The target was an HPt domain-containing protein from Malikia granosa.

Target sequence: MEGRAMLQQYLASPGPHSLDAAPSASRQPAGLDGLVMNIVHGVAVCGDENAYRRILHQFLERYRAGVAEWRSAPADRGLVLDLAHQLKSVASYLGLERLAATAHEVDDPDASLEQIELAWQRLQATMTEALAAIAAFLSPPPGDSPG

Starting antibody Fv, each chain numbered sequentially: VH: EVQLVESGGGLIQPGGSLRLSCAASGLTLKYSQMSWVRQAPGKGLEWVSVIAYAGLTNYADSVKGRFTISRDNSKNTLYLQMNSLRAEDTAVYYCARFGRTDHSWGQGTLVTVSS VL: DIQMTQSPSSLSASVGDRVTITCQASQDIGDDLNWYQQKPGKAPKLLIYDATRLQTGVPSRFSGSGSGTDFTFTISSLQPEDIATYYCQQDKIIPLTFGQGTRLEIK

Co-folded model of the target and the binder:
Amino acid sequence: MEGRAMLQQYLASPGPHSLDAAPSASRQPAGLDGLVMNIVHGVAVCGDENAYRRILHQFLERYRAGVAEWRSAPADRGLVLDLAHQLKSVASYLGLERLAATAHEVDDPDASLEQIELAWQRLQATMTEALAAIAAFLSPPPGDSPG
Amino acid sequence: EVQLVESGGGLIQPGGSLRLSCAASGLTLKYSQMSWVRQAPGKGLEWVSVIAYAGLTNYADSVKGRFTISRDNSKNTLYLQMNSLRAEDTAVYYCARFGRTDHSWGQGTLVTVSS
Amino acid sequence: DIQMTQSPSSLSASVGDRVTITCQASQDIGDDLNWYQQKPGKAPKLLIYDATRLQTGVPSRFSGSGSGTDFTFTISSLQPEDIATYYCQQDKIIPLTFGQGTRLEIK
């Protein structure tokens, strides 16, 4: 499967400046006002819908496994901050605005362990939401032939 | 304590290949955002490549298609495979961990590409 | 790519002087800016992360300020051991670009 290579190619390209021109999801991440999945942004950044779908497929596979591992991470504050910071960047780039917003809440070097644990729960909720939306987007419409 | 130790640099002719290694201790590579950064003699720092959580990678345009970053989590070792080397790839290559609140750098390994 | 422009490219100052280096990002990077010190023949050393936060073990004469696109690095009272090249780096969006560097010398 070449999905990792395609994501690498996507991430290796200087994106179209749409990530830069499209402001990050709302400046109020705690309100969760952003889109679960900004498809217009994601398609523009990736060049076309097929490229976006391939990268989303790899994101889904990689982060679904990672969510299970993350359940034990809150005791390791440094690890949680590292993962949230990385996720904030990737989610923003792919148009996963609500996920990026909750990753931003976790990505706070001043937060206490208790504050991080609460933000981590919200992050897990938006991750579940994003993965479900990605899975639905990748599924064929009802009645279409596979293909 | 985090330690990063690069190896594999040397003198190579244009068009040649080298593989750099970075042995890590005091951290778990699987969760780390690891980068290669290079510095040509007398020049500034240039980010080359990153491998992030779950194996997501990215490359500078100047090396895309020629260099491949990878890691072996069981050996806690980061790699940079460099193919089709050019004179402008001559630099000290650093292995770096860019954590949220702490960064670690190796000592660097010199790659010289010259006839 | 986000372009990082440092100013000045080189600087001479006396021991005890206040030294200021600026860094401008080509787009809003929030607080995702780092400052490094690099001495000749050595790997870079992180001094400031998240624009304003002093790394553990770094003397308090070093500080950073700014957000968005305009950032400032300050040495409040220059010491002889501060001779180095200083770099800013954004870490909001890959590629994690560096400024071109500022070479600091003692008069």
């Amino acid at each position: 499967m070449e999905g990792r290579a395609m994501l690498q190619q996507y991430l290796a390209s200087p994106g179209p400046h749409s990530l830069d021109a499209a402001p990050s999801a709302s400046r109020q991440p705690a309100g969760l006002d952003g889109l679960v999945m900004n498809i217009v942004h994601g398609v523009a950044v990736c060049g076309d819908e097929n490229a976006y779908r391939r990268i989303l497929h790899q994101f889904l596979e990689r982060y679904r496994a990672g969510v299970a591992e993350w359940r034990s991470a809150p005791a390791d504050r440094g690890l949680v901050l590292d993962l949230a910071h990385q996720l904030k960047s990737v989610a923003s780039y792919l148009g996963l605005e609500r996920l990026a917003a909750t990753a931003h809440e976790v990505d706070d070097p001043d937060a206490s362990l208790e504050q991080i644990e609460l933000a981590w729960q919200r992050l897990q909720a938006t991750m579940t939401e994003a993965l479900a939306a990605i899975a639905a987007f990748l599924s064929p419409p009802p009645g279409d032939s596979p293909g | 304590e985090v330690q990063l130790v690069e190896s594999g640099g040397g003198l190579i002719q244009p068009g040649g290949s080298l593989r750099l290694s970075c042995a890590a201790s005091g951290l778990t590579l699987k969760y780390s955002q690891m980068s290669w950064v290079r510095q040509a003699p007398g020049k500034g720092l240039e980010w080359v490549s990153v491998i992030a959580y779950a194996g997501l990678t990215n490359y500078a345009d100047s090396v895309k298609g020629r260099f491949t970053i990878s890691r072996d989590n069981s050996k806690n070792t980061l790699y940079l495979q460099m193919n089709s080397l050019r004179a402008e790839d001559t630099a000290v290559y650093y292995c770096a961990r860019f954590g949220r609140t702490d960064h670690s750098w190796g000592q660097g390994t010199l790659v010289t590409v010259s006839s | 790519d986000i372009q990082m422009t440092q100013s000045p490219s080189s600087l001479s100052a006396s021991v005890g002087d206040r030294v200021t280096i600026t860094c401008q990002a080509s787009q809003d990077i929030g607080d995702d800016l780092n400052w490094y010190q690099q001495k000749p023949g050595k790997a870079p050393k992180l001094l400031i992360y998240d624009a304003t936060r002093l790394q553990t073990g770094v003397p308090s004469r070093f500080s950073g300020s700014g957000s968005g696109t305009d950032f400032t690095f300050t040495i409040s009272s220059l010491q002889p051991e501060d001779i180095a090249t200083y770099y800013c780096q954004q870490d909001k969006i890959i590629p994690l670009t560096f400024g071109q560097g500022t070479r600091l010398e003692i008069k």

The structures and binding outcomes here were all predicted, with no experiment behind them.

Trial 1 combined heavy T101→I and light D91→N. The threonine grazed target L81 and P109, and the aspartate had a backbone hydrogen bond with target H85. Against the parent (the best design so far), predicted binding favored the parent. The variant had no reliable pose to explain why.

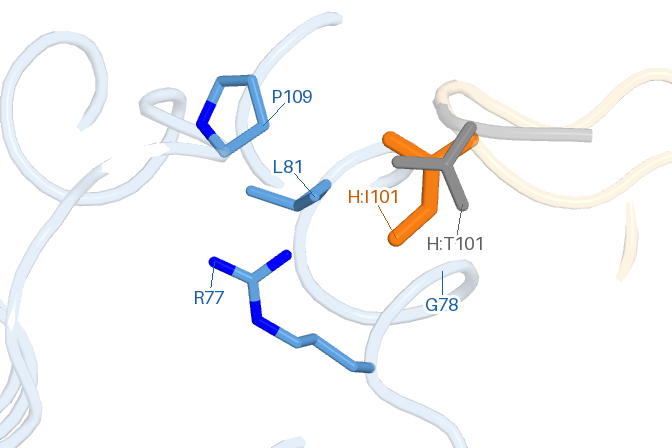
Heavy T101→I near target L81 and P109, with the old side chain gray, the new one orange and target residues blue. These views use one predicted model apiece and draw its polar contacts as dashes; the text counts only contacts that most of the models share.

Trial 2 made light Y49→L, replacing a framework tyrosine with no steady target contact. The mutant's predicted binding was diminished. It could not be placed confidently, so the tyrosine may have supported the binding loops indirectly.

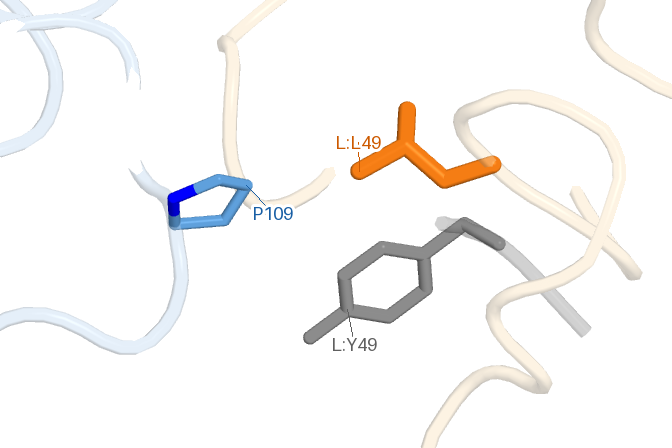
Light Y49→L near target P109.

Trial 3 made heavy R97→L, at a salt bridge with target D82. This seemed to leave predicted affinity about intact. The leucine made no lasting contact, and the pose shifted, costing hydrogen bonds to target H85 and S89. The bridge appeared dispensable, but the parent stayed.

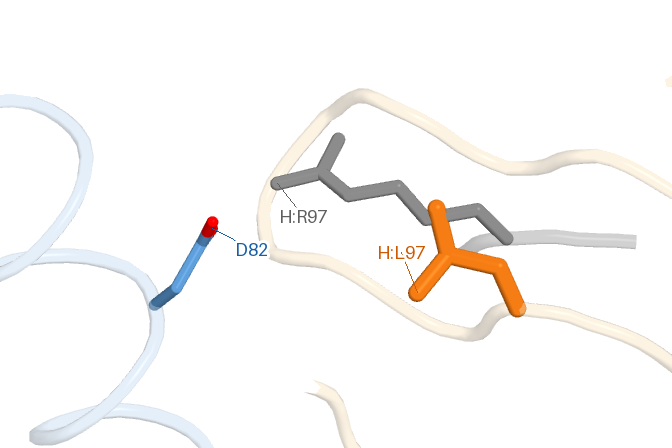
Heavy R97→L near target D82.

Trial 4 combined heavy Y53→A and G55→L with light Y49→P and D91→G. Heavy Y53 lay against target Y63, G66, W70 and L83 and hydrogen-bonded with E69, W70 and Q86. Light D91 bonded with target H85, and the other two had no steady contact. The predicted advantage went to the parent by far, and no dependable pose emerged. Losing the buried ring was one plausible cause.

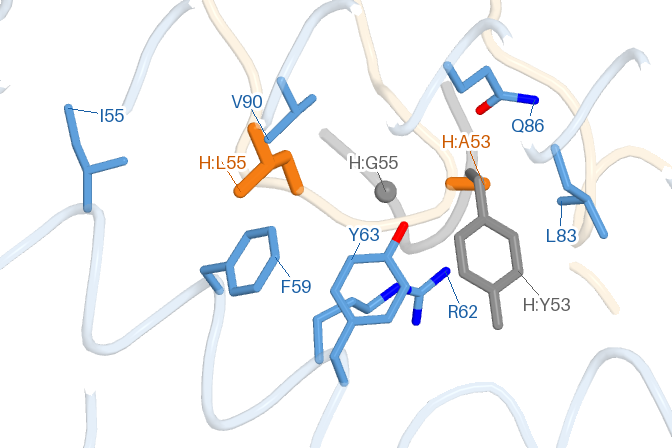
Heavy Y53→A and G55→L near target F59, Y63, L83 and Q86.

Trial 5 made heavy R100→K. The arginine, in CDR-H3, packed against target L81, D82, H85, D107 and P109, with hydrogen bonds to D82 and H85 and a salt bridge to D107. Predicted binding was enhanced, and the mutant became the parent. Lysine kept the bridge but lost those hydrogen bonds. As the pose shifted, heavy L56 reached target I55 and light D32 escaped the like charge of target D107, so the gain may have come from repositioning.

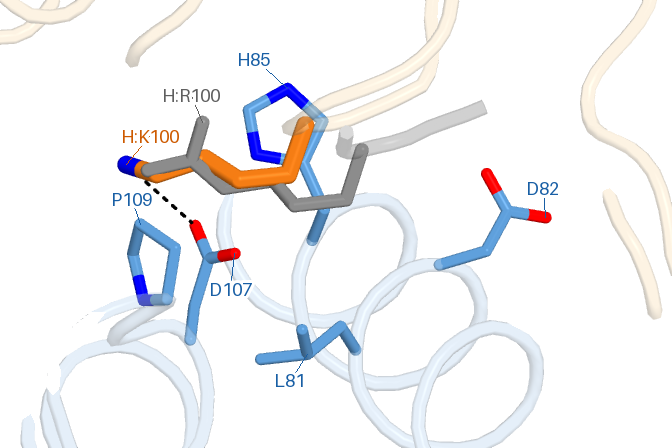
Heavy R100→K among target D82, H85, D107 and P109.

Trial 6 paired heavy G99→L with light D91→L. The glycine brushed target D82 and H85, while the aspartate packed and hydrogen-bonded against H85. The pair seemed to diminish predicted affinity. In a different pose, heavy L99 met target G78 and D82, and light L91 met target P16 and H17. The original site perhaps suited small or polar residues here.

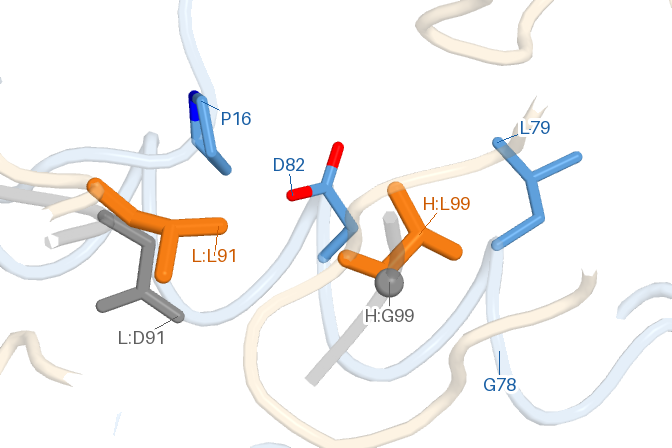
Light D91→L and heavy G99→L near target P16, G78 and D82, with the old binder laid onto the new pose.

Trial 7 made light I94→W, where the isoleucine rested on target Y93. Against the parent, the variant had the predicted advantage and was carried forward. Tryptophan covered both target V90 and Y93, probably burying more of this hydrophobic patch.

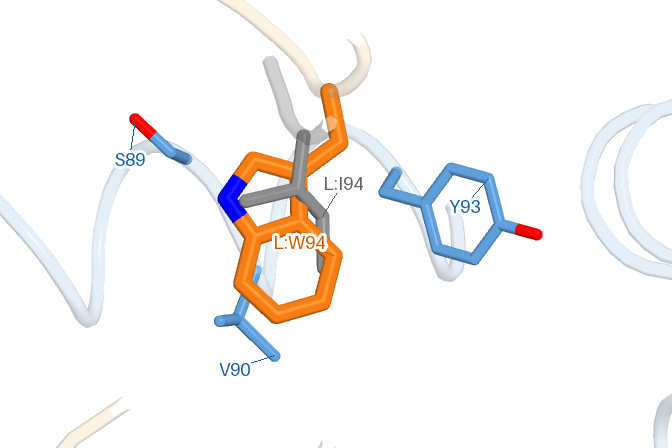
Light I94→W beside target S89, V90 and Y93.

Trial 8 combined heavy K100→R with light T52→D, K92→Y and W94→F. Heavy K100 bridged to target D107, light T52 had no steady contact, light K92 had a backbone hydrogen bond with target S92, and light W94 covered target V90 and Y93. Predicted binding was greatly diminished. The pose shifted and the arginine recovered its earlier contacts, but light Y92 only grazed target S89, and light F94 only target V90. The smaller ring was a suspect, though not an isolated one.

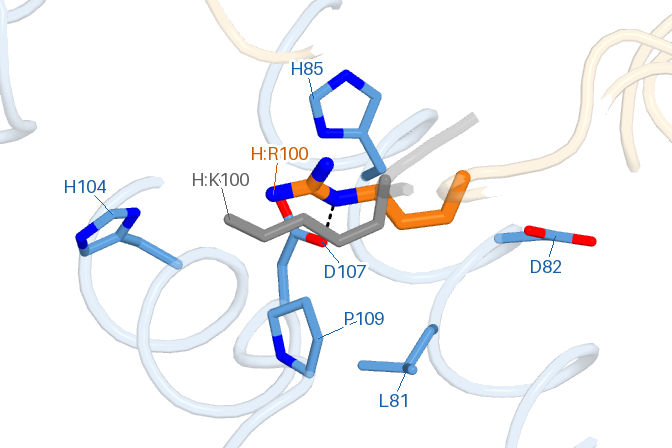
Heavy K100→R among target L81, D82, H85 and D107.

Trial 9 paired heavy S32→A, at a marginal contact with target Q86, with light W94→F, on target V90 and Y93. This seemed to cut predicted affinity sharply. The alanine still skimmed target Q86, but the pose changed and the phenylalanine landed on target A12 and S13. A second large loss involving this substitution suggested that tryptophan anchored the loop.

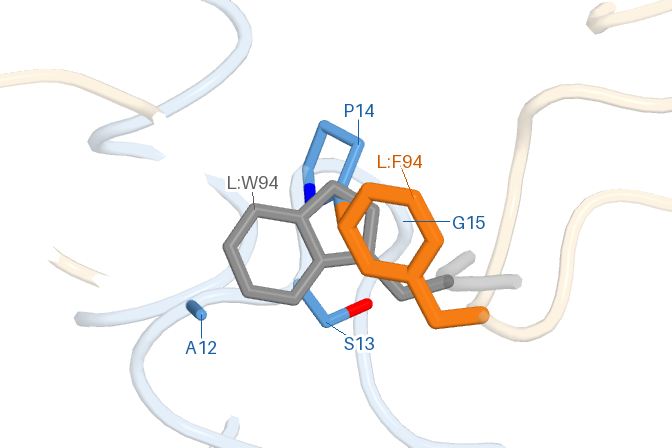
Light W94→F near target A12 and S13, with the old binder laid onto the new pose.

Trial 10 combined heavy Y53→M, A54→E and G99→N with light R53→N. Heavy Y53 touched target Y63, E69, L83 and Q86, heavy A54 touched target R62 and Y63, and heavy G99 brushed target D82 and H85. Light R53 formed salt bridges with target D108 and D110. The parent held a large predicted advantage. In a shifted pose, heavy E54 and N99 hydrogen-bonded with target Y63 and D82, respectively. That apparently could not offset losing the ring, its bond to target E69 and the salt bridges.

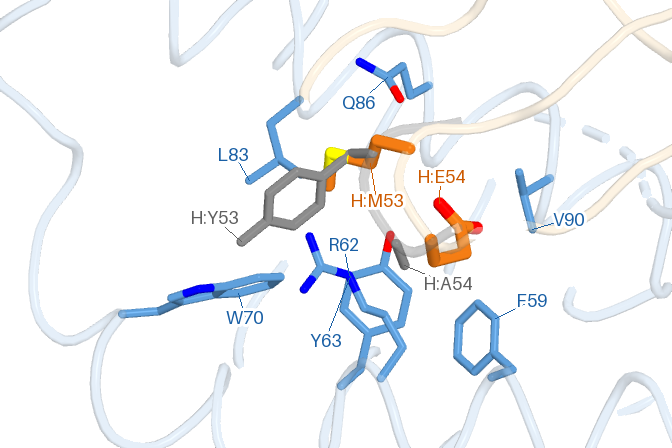
Heavy Y53→M and A54→E near target R62, Y63, L83 and Q86.

Trial 11 made heavy Q33→L and T101→Q. The old glutamine packed against target Q86, and the threonine grazed target P109. The mutant's predicted binding was diminished. The new residues packed against the same partners, while light Y49 lost touch with target P109. These small changes did not clearly explain the loss.

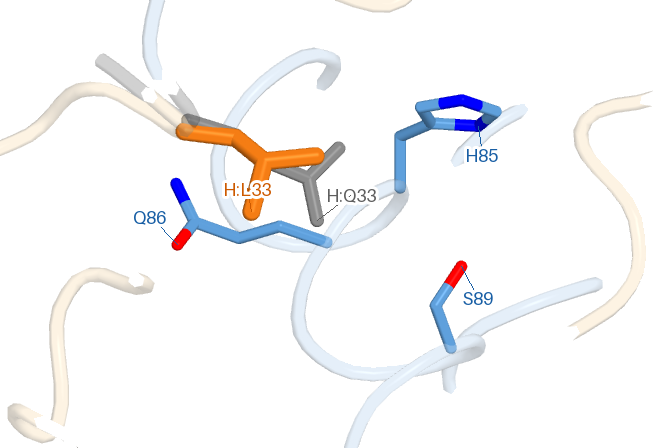
Heavy Q33→L near target H85, Q86 and S89.

Trial 12 combined heavy L56→I with light G30→S, D32→E and D91→A. Heavy L56 lay on target I55, Q58 and F59, and light G30 had no steady contact. Both aspartates formed salt bridges with target K88, and light D91 also bonded with target H85 and S89. The set seemed to lower predicted affinity. Heavy I56 and light E32 kept the old contacts, but light A91 retained only a backbone bond with target K88. Removing an acid from beside that lysine was a likely cost.

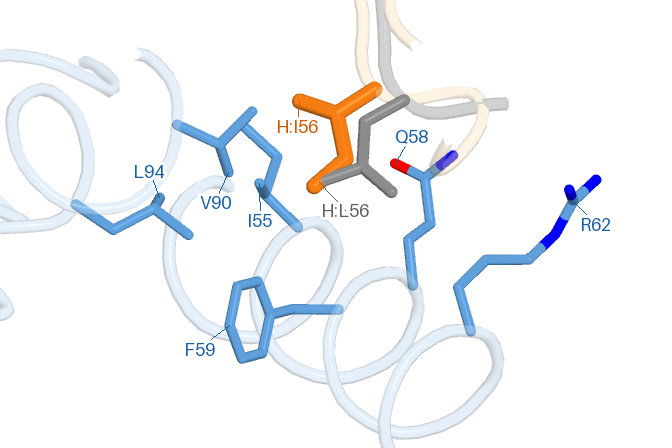
Heavy L56→I near target I55, Q58 and F59.

Trial 13 made light I93→Y and P95→I. The isoleucine touched target S92 and Y93, and the proline had no steady contact. Predicted binding favored the variant, which became the parent. The new tyrosine reached further, to target H41 and V45, and light I95 settled against target Y93. Together they probably buried more surface around the tryptophan's patch.

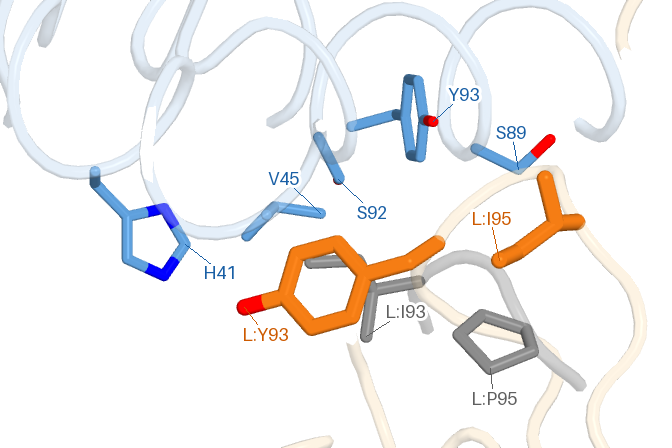
Light I93→Y and P95→I near target H41, V45, S92 and Y93.

Trial 14 combined heavy A52→D, Y53→F and K100→R with light T52→K. Heavy A52 skimmed target Q86 and V90, and heavy Y53 packed against target W70 and L83 and bonded with E69 and Q86. Heavy K100 bridged to target D107 close to the like charge of K88, and light T52 had no steady contact.

Predicted binding was enhanced, and all four were carried forward. Heavy D52 hydrogen-bonded with target Y63. Heavy F53 gave up the bond to target E69 but added packing against Y63, Q86 and L87, suggesting that the ring mattered more than its hydroxyl. Heavy R100 regained its bond to target H85, while light K52 made no stable contact. None could be credited alone, and arginine's return suggested that the better base depended on context.

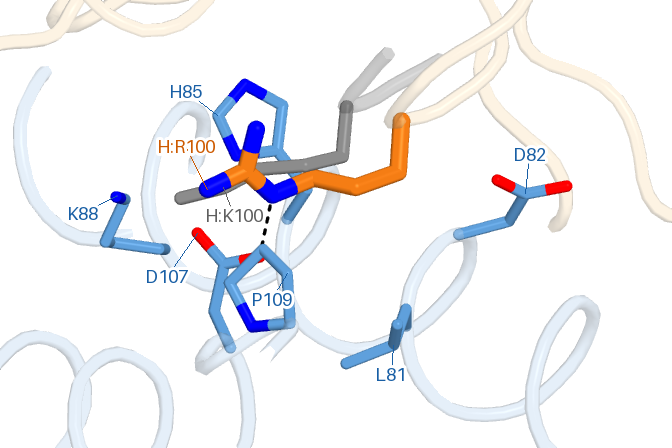
Heavy K100→R among target D82, H85, K88 and D107.

Trial 15 made heavy F53→L and L56→I. The phenylalanine sat among target Y63, W70, L83, Q86 and L87, and the leucine lay on target Q58, F59, R62 and Y63. The pair seemed to diminish predicted affinity. Heavy I56 kept those partners, but heavy L53 lost target Y63 and L87, probably underfilling the pocket.

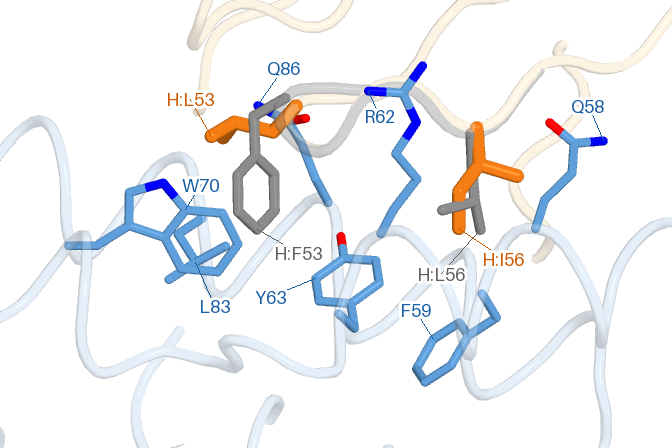
Heavy F53→L and L56→I near target F59, Y63, W70 and L83.

The best design came from trial 14, with a confidently modelled interface and far better predicted binding than the start. It carried heavy A52→D and Y53→F, and light T52→K, I93→Y, I94→W and P95→I.

Its sequence: VH: EVQLVESGGGLIQPGGSLRLSCAASGLTLKYSQMSWVRQAPGKGLEWVSVIDFAGLTNYADSVKGRFTISRDNSKNTLYLQMNSLRAEDTAVYYCARFGRTDHSWGQGTLVTVSS VL: DIQMTQSPSSLSASVGDRVTITCQASQDIGDDLNWYQQKPGKAPKLLIYDAKRLQTGVPSRFSGSGSGTDFTFTISSLQPEDIATYYCQQDKYWILTFGQGTRLEIK

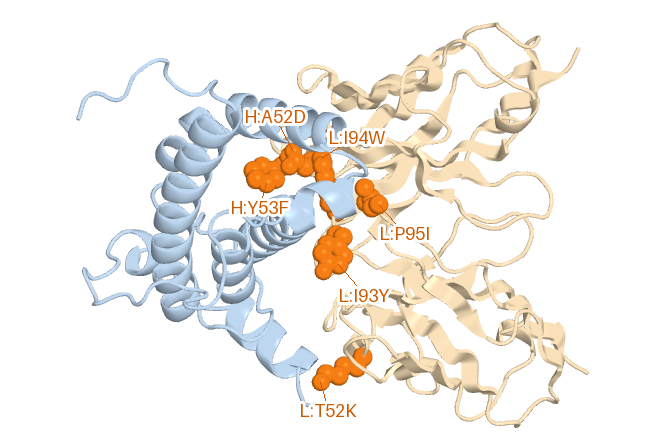
The whole final complex, with the target pale blue, the binder pale orange and side chains that differ from the start as orange spheres.

For this target, the predictions favored an aromatic ring at heavy 53, in the pocket of target Y63, W70, L83 and L87, flanked by aspartate at heavy 52 and leucine at heavy 56. They favored tryptophan at light 94 over target V90 and Y93, with tyrosine at light 93 and isoleucine at light 95. Between these patches, they favored arginine or lysine at heavy 100 facing target D107, and acids at light 32 and 91 near target K88 and H85. The salt bridge from heavy R97 appeared optional.

The predictions argued against replacing light Y49, even without a steady contact. Designs with a nonaromatic heavy 53, phenylalanine at light 94 or no acid at light 91 also consistently fared worse, although those substitutions always came with others.